Minibinder recognition of a bacterial single-stranded DNA-binding protein

The target was a single-stranded DNA-binding protein from Alphaproteobacteria, possibly a single domain of it.

Target sequence: MIDNATFQIIGRIGNINTSDKVTRISLATDRPVKGEQDNWTTKTNWLSVTVFNEALRKRLKNSKVGKKGNKLIVQGSLQENNYEKNGETIYTTNLVAQDFDVIAFTSDSK

The site consisted mostly of β-strands. It included the target's N17 to R24 with a short intervening loop, K43 to F52, and the strands bearing N81, Y83, K85 and N94.

The starting binder had 63 residues and three helices: MSLTELKQELLDLFQQADEDFYEEFKGPIRNVLEDEDGEDNEQMVRNWIQFVQAYIFYEKQQS

A model of the two together, with the target as the first chain:
């Protein structure tokens, strides 16, 4: 079976929140968008990546790795976890990390 | 959904999580719920809903 629903994100850590069971990484990616009168500006996409894997969570606890501003490449799976509330379907698509690497450290790190 | 409805949804989902999750994330989630001035507030709340739901689903599969 070769079923596959995966993602790759290259972005900067905005926030990282860690517990014993799960870590949340907020990643910022910038994209160009056309503004008023054909001016090009930048819009920041904020993406939430969920990490369950214990080895990855331990790496992210290292203050040089899980540091705001570091640029990460993250690979993982797209998981749809829709649920029902008051007869209405609430659609969610979760980004679950399978691996990551630091591809640029923030300039605050020396 | 309106921002108010999204914030209520996040709170409802958060209350469904176990006590350990609640104690670890109550600070960050409170910050998002109380933030009224951010340009990206709706997207930030949606991102937290996504995260909390992922955790709830994951935990149900472990039991």
């Amino acid at each position: 079976m070769i079923d596959n629903a995966t993602f790759q994100i290259i972005g900067r850590i905005g926030n990282i929140n860690t517990s014993d069971k799960v870590t949340r990484i907020s990643l910022a990616t910038d994209r160009p968008v056309k503004g008023e009168q054909d001016n090009w500006t930048t819009k920041t996409n904020w993406l939430s990546v969920t990490v369950f894997n214990e080895a990855l969570r331990k790496r992210l606890k290292n203050s040089k790795v899980g540091k705001k501003g570091n640029k990460l490449i993250v690979q993982g799976s797209l998981q749809e976890n829709n649920y029902e509330k008051n007869g209405e379907t609430i659609y969610t698509t979760n980004l679950v990390a399978q691996d990551f690497d630091v591809i640029a450290f923030t300039s605050d790190s020396k | 959904m309106s921002l108010t409805e999204l914030k209520q949804e996040l709170l409802d989902l958060f209350q469904q999580a176990d006590e350990d999750f609640y104690e670890e994330f109550k600070g960050p989630i409170r910050n998002v719920l109380e933030d009224e001035d951010g340009e990206d507030n709706e997207q930030m709340v949606r991102n937290w809903i996504q995260f909390v739901q992922a955790y709830i689903f994951y935990e149900k599969q472990q039991s």

All structures and effects described here were computed, with a prediction rather than an assay deciding each outcome. Each candidate was made from the running best and compared with it.

1. With F25M in helix 2 and M44H in helix 3, computed binding went up. The flexible methionine kept the ring's contacts with target N17 and S19, exchanging V22 for T18. Histidine lay against target W46 as its predecessor had, and binder D40 gained a hydrogen bond to W46, which may have contributed. Both mutations were carried forward.

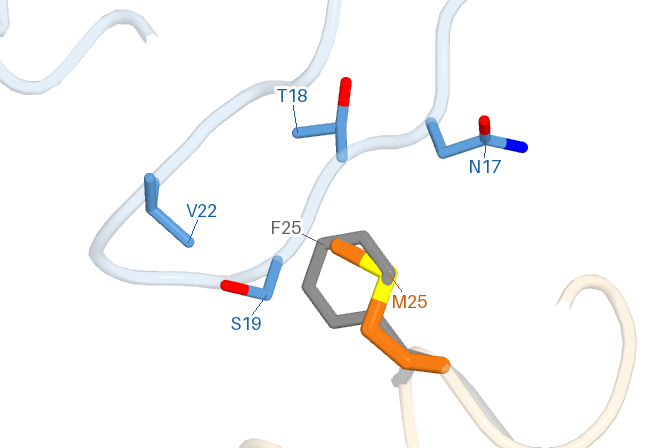
F25M beside target N17, T18, S19 and V22, with the old side chain gray, the new one orange and target residues blue. Here and below, any dashes link polar atoms that lie close in one sampled model; the text counts only contacts that most of the models share.

2. D20G and E24D in helix 2, with Q53V in helix 3, were predicted to be helpful. The shorter D24 gained a hydrogen bond to target S19, which G20 only grazed. Valine gave up a hydrogen bond to the backbone of target N81 but stayed against N81 and Y83, and binder I49 also reached Y83, plausibly improving nonpolar cover of that ring. This candidate became the running best.

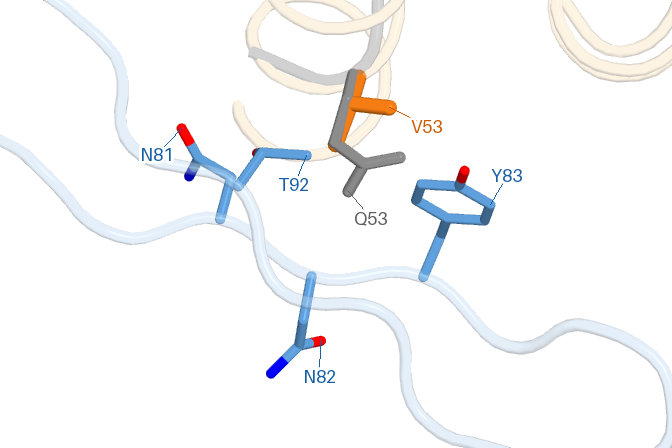
Q53V beside target N81, N82, Y83 and T92.

3. The candidate carrying E9D, F21L and F57H, one in each helix, outperformed in silico. D9 preserved the hydrogen bond to target Y83 and the salt bridge to K85, while L21 only brushed target S19 and V22. Histidine stayed against target N81 and added a hydrogen bond to the N82 backbone, impossible for phenylalanine's ring and a possible source of the gain. All three were kept.

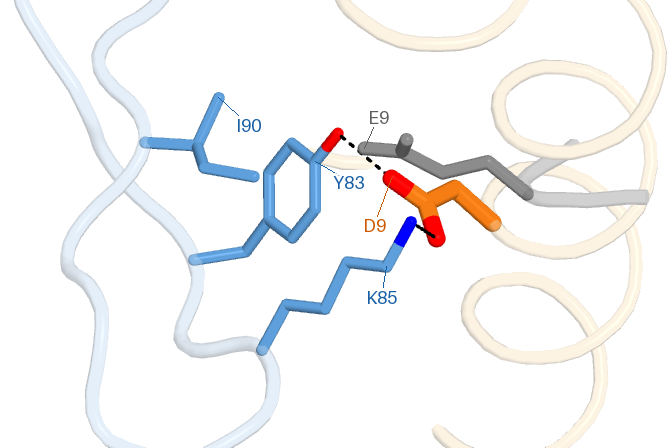
E9D beside target Y83, K85 and I90.

4. M1W at the N-terminus, with D9Y and L13W in helix 1, was predicted to be severely damaging. The binder could no longer be placed reliably. The original residues had covered target Y83, K85 and I90, so three large aromatics may have crowded this patch while removing the charge partner of K85.

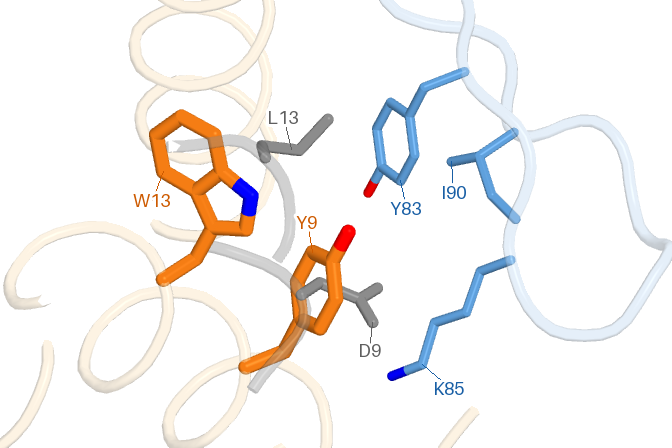
D9Y and L13W beside target Y83, K85 and I90.

5. Computed binding went down steeply with D40M, in the loop before helix 3, and W48L and V53W within that helix. No dependable complex emerged. Methionine could not reproduce the salt bridge from D40 to target K43, leucine offered less surface to target N17 and R24, and tryptophan may have been too large beside target Y83.

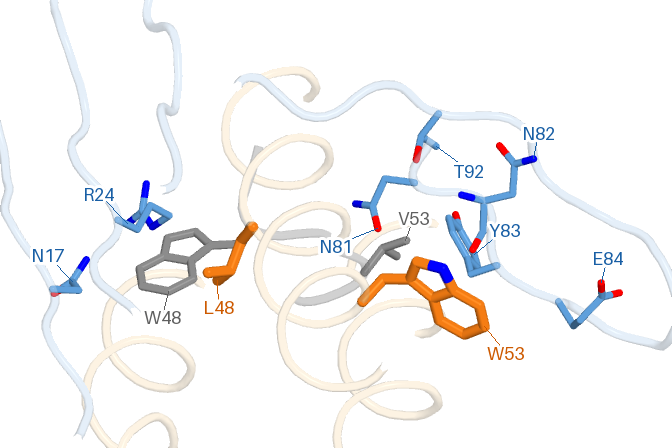
V53W and W48L with target N17, R24, N81, N82 and Y83.

6. L21F, A54L and E59L together were predicted to be harmless, leaving computed binding about level. The restored phenylalanine rested on target V22, and L54 reached beyond target N94 to T50 and F52. L59 lost the salt bridge to target K21, so new nonpolar contact may have offset a lost charge pair. The running best stayed unchanged.

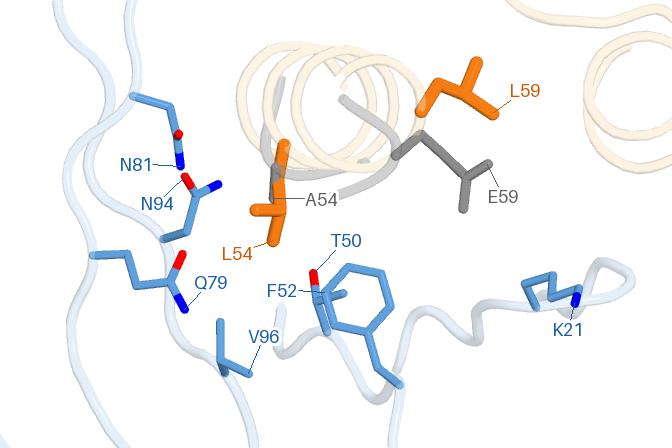
A54L and E59L with target K21, T50, F52 and N94.

7. F51L and Y55F, both in helix 3, were expected to reduce affinity greatly. F51 had spanned target V22, R24 and T50, and leucine no longer reached V22. F55 kept its own V22 contact and added target K21, but binder Q50 lost hydrogen bonds to target S48 and N94. A smaller residue at 51 may have unsettled the helix, although the missing hydroxyl at 55 could also have mattered.

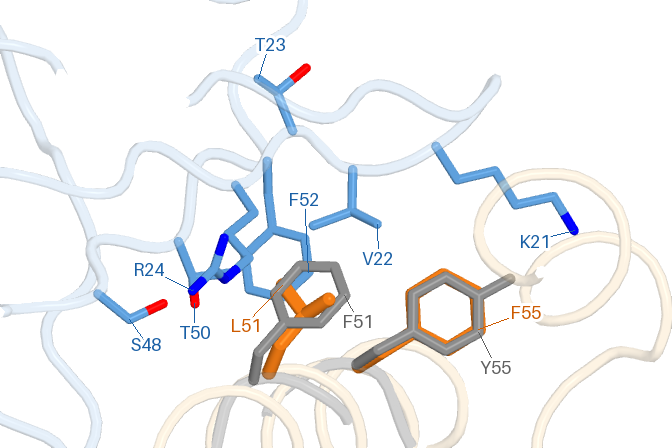
F51L and Y55F with target K21, V22, R24 and T50.

8. The pair L21A and A54F underperformed badly in silico. Alanine retained only a faint contact with target S19, while F54 spread from target N94 onto T50, F52, Q79 and V96. Binder D24 and Q50 lost hydrogen bonds to target S19 and N94. The rigid ring may have shifted the binder, or the alanine left helix 2 poorly supported.

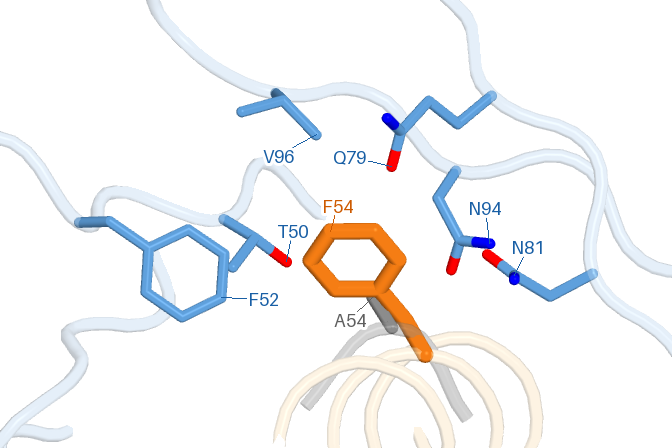
A54F among target T50, F52, Q79, N94 and V96.

9. D40E, N47Q and A54D were predicted to be harmful. E40 lost hold of target K43 and W46, whereas Q47 preserved the hydrogen bond to the W46 backbone. D54 formed hydrogen bonds with target T50, N81 and N94, but these may not have repaid the cost of stripping water from a carboxylate and losing the loop's contacts.

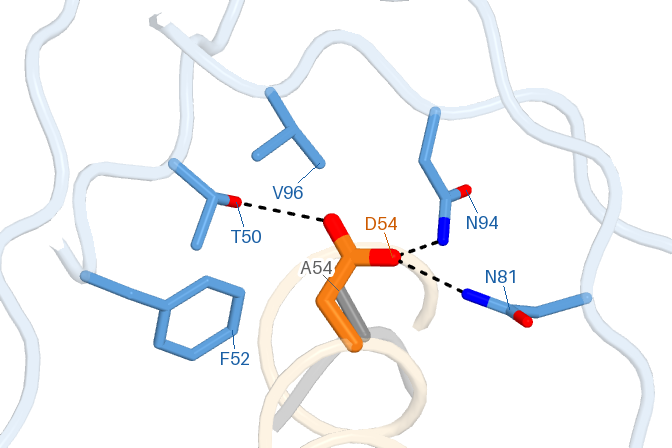
A54D among target T50, F52, N81 and N94.

10. For E5S in helix 1, with Q50L and F51V in helix 3, computed binding went down sharply. Serine gained hydrogen bonding to target K85. Leucine, lacking glutamine's amide, lost the bond to the target's S48 backbone and the side-chain bond to N94. V51 kept target R24 but not V22 or T50, so the middle of helix 3 probably lost both polar anchoring and close fit.

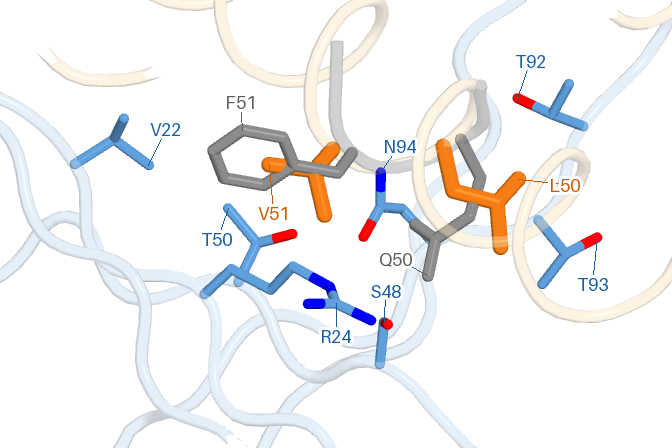
Q50L and F51V with target V22, R24, S48, T50 and N94.

11. L21I and M25V in helix 2 were predicted to be highly damaging. Isoleucine sat more firmly against target S19 and V22, but valine lost target T18 and scarcely reached N17. Lost reach at 25 was one likely cause, and both new residues were β-branched, which tends to destabilize a helix.

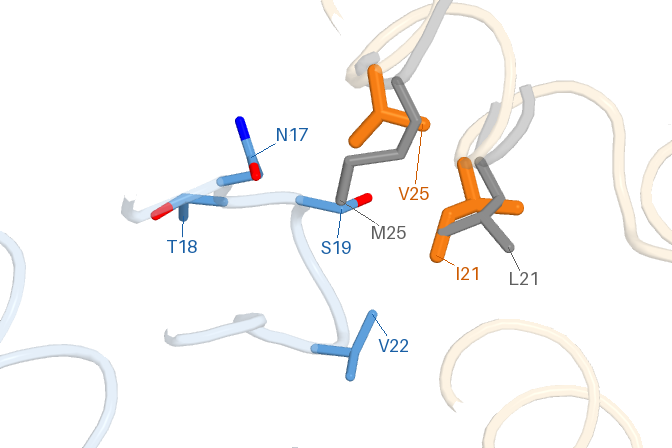
M25V and L21I with target N17, T18, S19 and V22.

12. The helix 3 mutations I49N, F51E and V53Q were expected to reduce affinity drastically. The binder's position became uncertain. I49 and V53 had covered target Y83, and F51 had lain across target V22, R24 and T50. Making them all polar probably erased much of the hydrophobic face, though glutamine at 53 had been accommodated in the starting design.

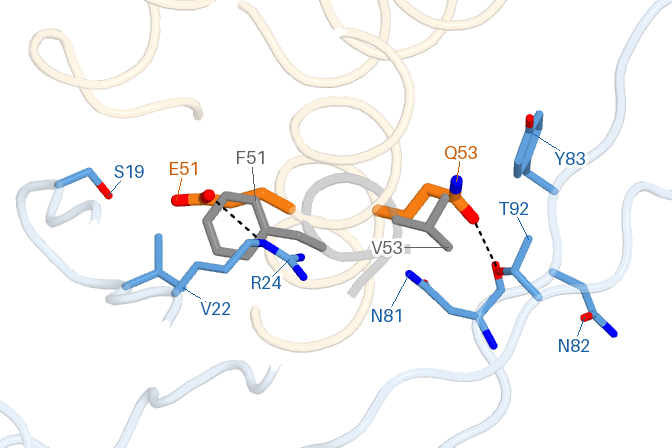
F51E and V53Q with target V22, R24, N81 and Y83.

13. With E5Y, L13K and D40L, the candidate underperformed severely in silico. Its binding mode could not be resolved. E5 had been peripheral, but lysine replaced a nonpolar neighbor of target Y83 and brought positive charge toward K85. Leucine could make neither the salt bridge to target K43 nor the side-chain hydrogen bond to W46, another plausible cost.

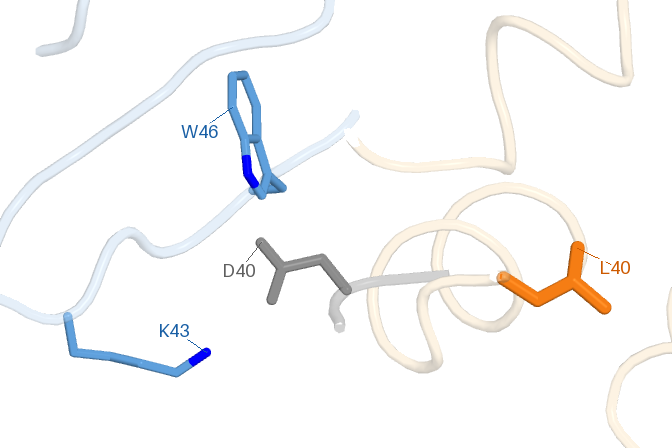
D40L beside target K43 and W46, with the variant laid onto the earlier design's pose.

14. M25N, Q43L and Y55I were predicted to be very harmful. L43 made fuller contact with target W46, and I55 still met target V22. The shorter, polar N25 only skimmed target N17 and T18, while binder D24 lost its hydrogen bond to S19 and binder P28 left N17. This suggested that helix 2 had loosened from the strand.

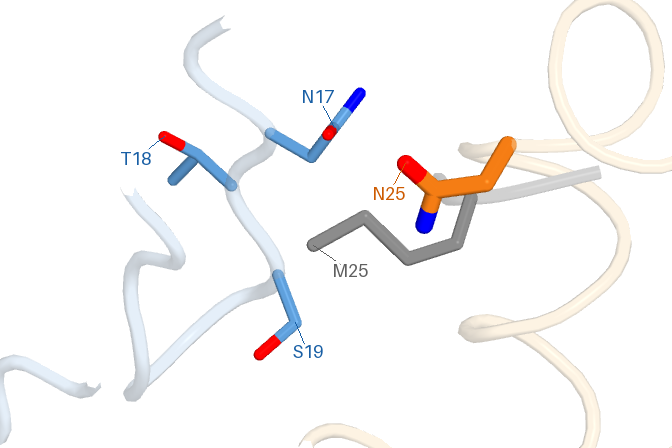
M25N beside target N17, T18 and S19.

15. Under M25F, P28I and A54R, computed binding went far down. None of the new residues held a consistent target contact, and binder D40 and Q50 lost hydrogen bonds to target W46, S48 and N94. Phenylalanine had fitted at 25 in the starting design, so suspicion fell more on the long, charged arginine or on replacing the proline beside target N17.

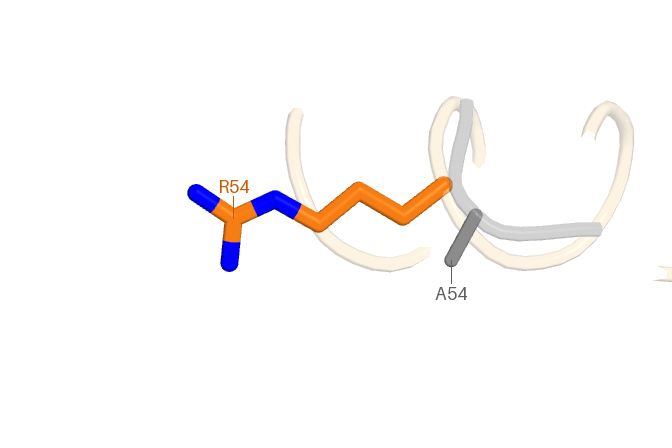
A54R with the old binder laid onto the new pose and no target residue close enough to draw.

16. E5R, G20I and D40E were expected to reduce affinity. Arginine formed a salt bridge with target E88, and isoleucine lost glycine's slight contact with target S19. E40 kept the hydrogen bond to target W46 but ceded the K43 salt bridge to binder E39. With new charge pairs offsetting lost ones, the contacts did not clearly explain the decline.

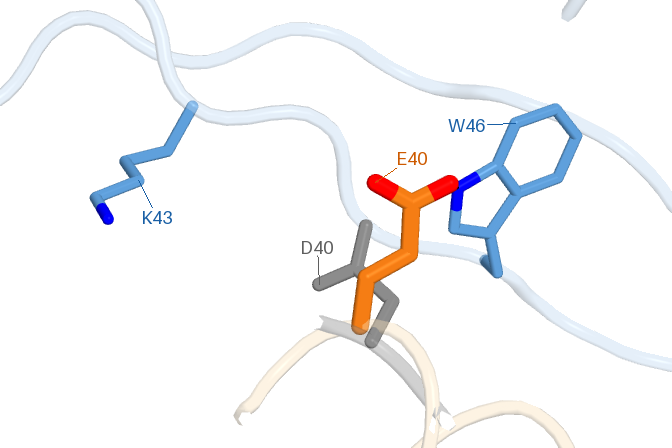
D40E beside target K43 and W46.

17. The combination of D9W and D24Q was predicted to be strongly damaging. Tryptophan lay against target Y83, K85 and I90 but lost the aspartate's hydrogen bond and salt bridge, and binder I49 and V53 slipped off Y83. Q24 bonded to target D20 instead of S19. Bulk at 9 may have disrupted the cluster around Y83.

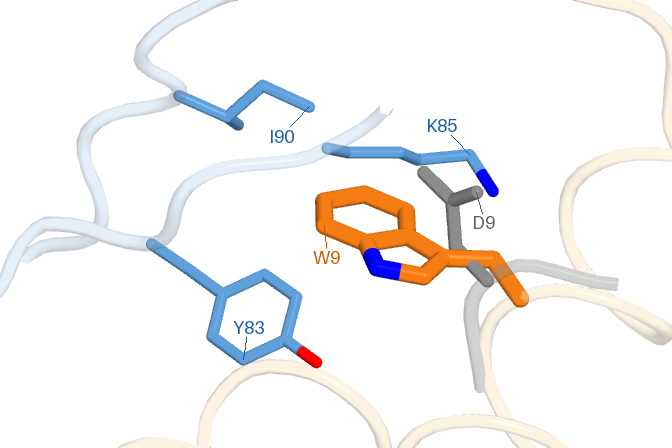
D9W beside target Y83, K85 and I90.

18. D24S, Y58W and E59K were predicted to be tolerated, with little net change. Serine retained the hydrogen bond to target S19, suggesting that a short polar group sufficed. W58 kept target F52 and added K21, while K59 lost the salt bridge to K21. These mutations were not adopted.

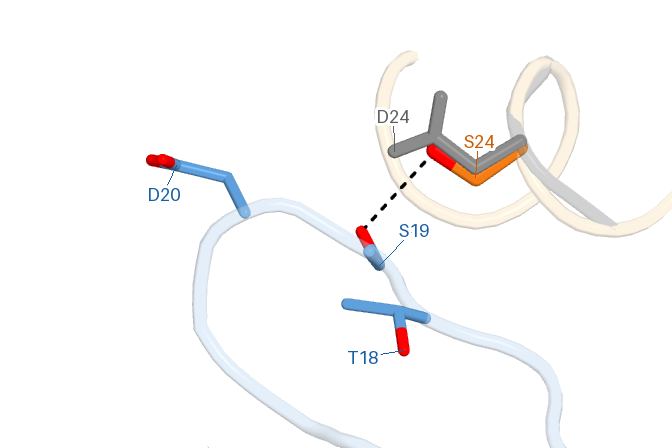
D24S beside target T18, S19 and D20.

The best design overall was candidate 3, which far outperformed the start in silico and had a confidently predicted interface. It carried E9D, D20G, F21L, E24D, F25M, M44H, Q53V and F57H.

Final sequence: MSLTELKQDLLDLFQQADEGLYEDMKGPIRNVLEDEDGEDNEQHVRNWIQFVVAYIHYEKQQS

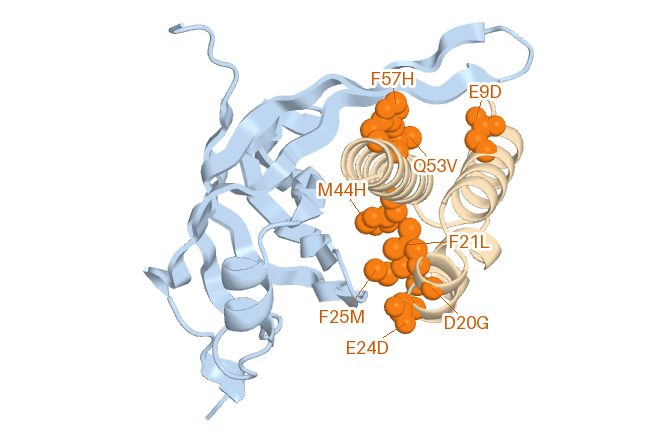
The final complex, with the target pale blue, the binder pale orange and side chains that differ from the start as orange spheres.

Because mutations always came in groups, preferences at single positions remained inferences. The predictions favored an interface carried by helix 3, with aromatic F51 over target V22, R24 and T50, flanked by binder W48 and Y55. Binder N47, Q50 and H57 supplied hydrogen bonds to the target's strand backbones. Around target Y83 they favored modest aliphatic side chains at binder positions 13, 49 and 53, with an acid at 9 to bond to Y83 and pair with K85.

Toward the edges, the predictions favored aspartate at binder 40 for target K43 and W46, a short hydrogen-bonding residue at 24 for target S19, and methionine at 25 along target N17 and T18. Binder 54 accepted alanine or leucine and 58 tyrosine or tryptophan, while the salt bridge from 59 appeared dispensable. The changes to avoid were shrinking binder 51 or 25, replacing D40, adding bulky aromatics around target Y83, and placing a ring or a charge at binder 54, even where they created new contacts.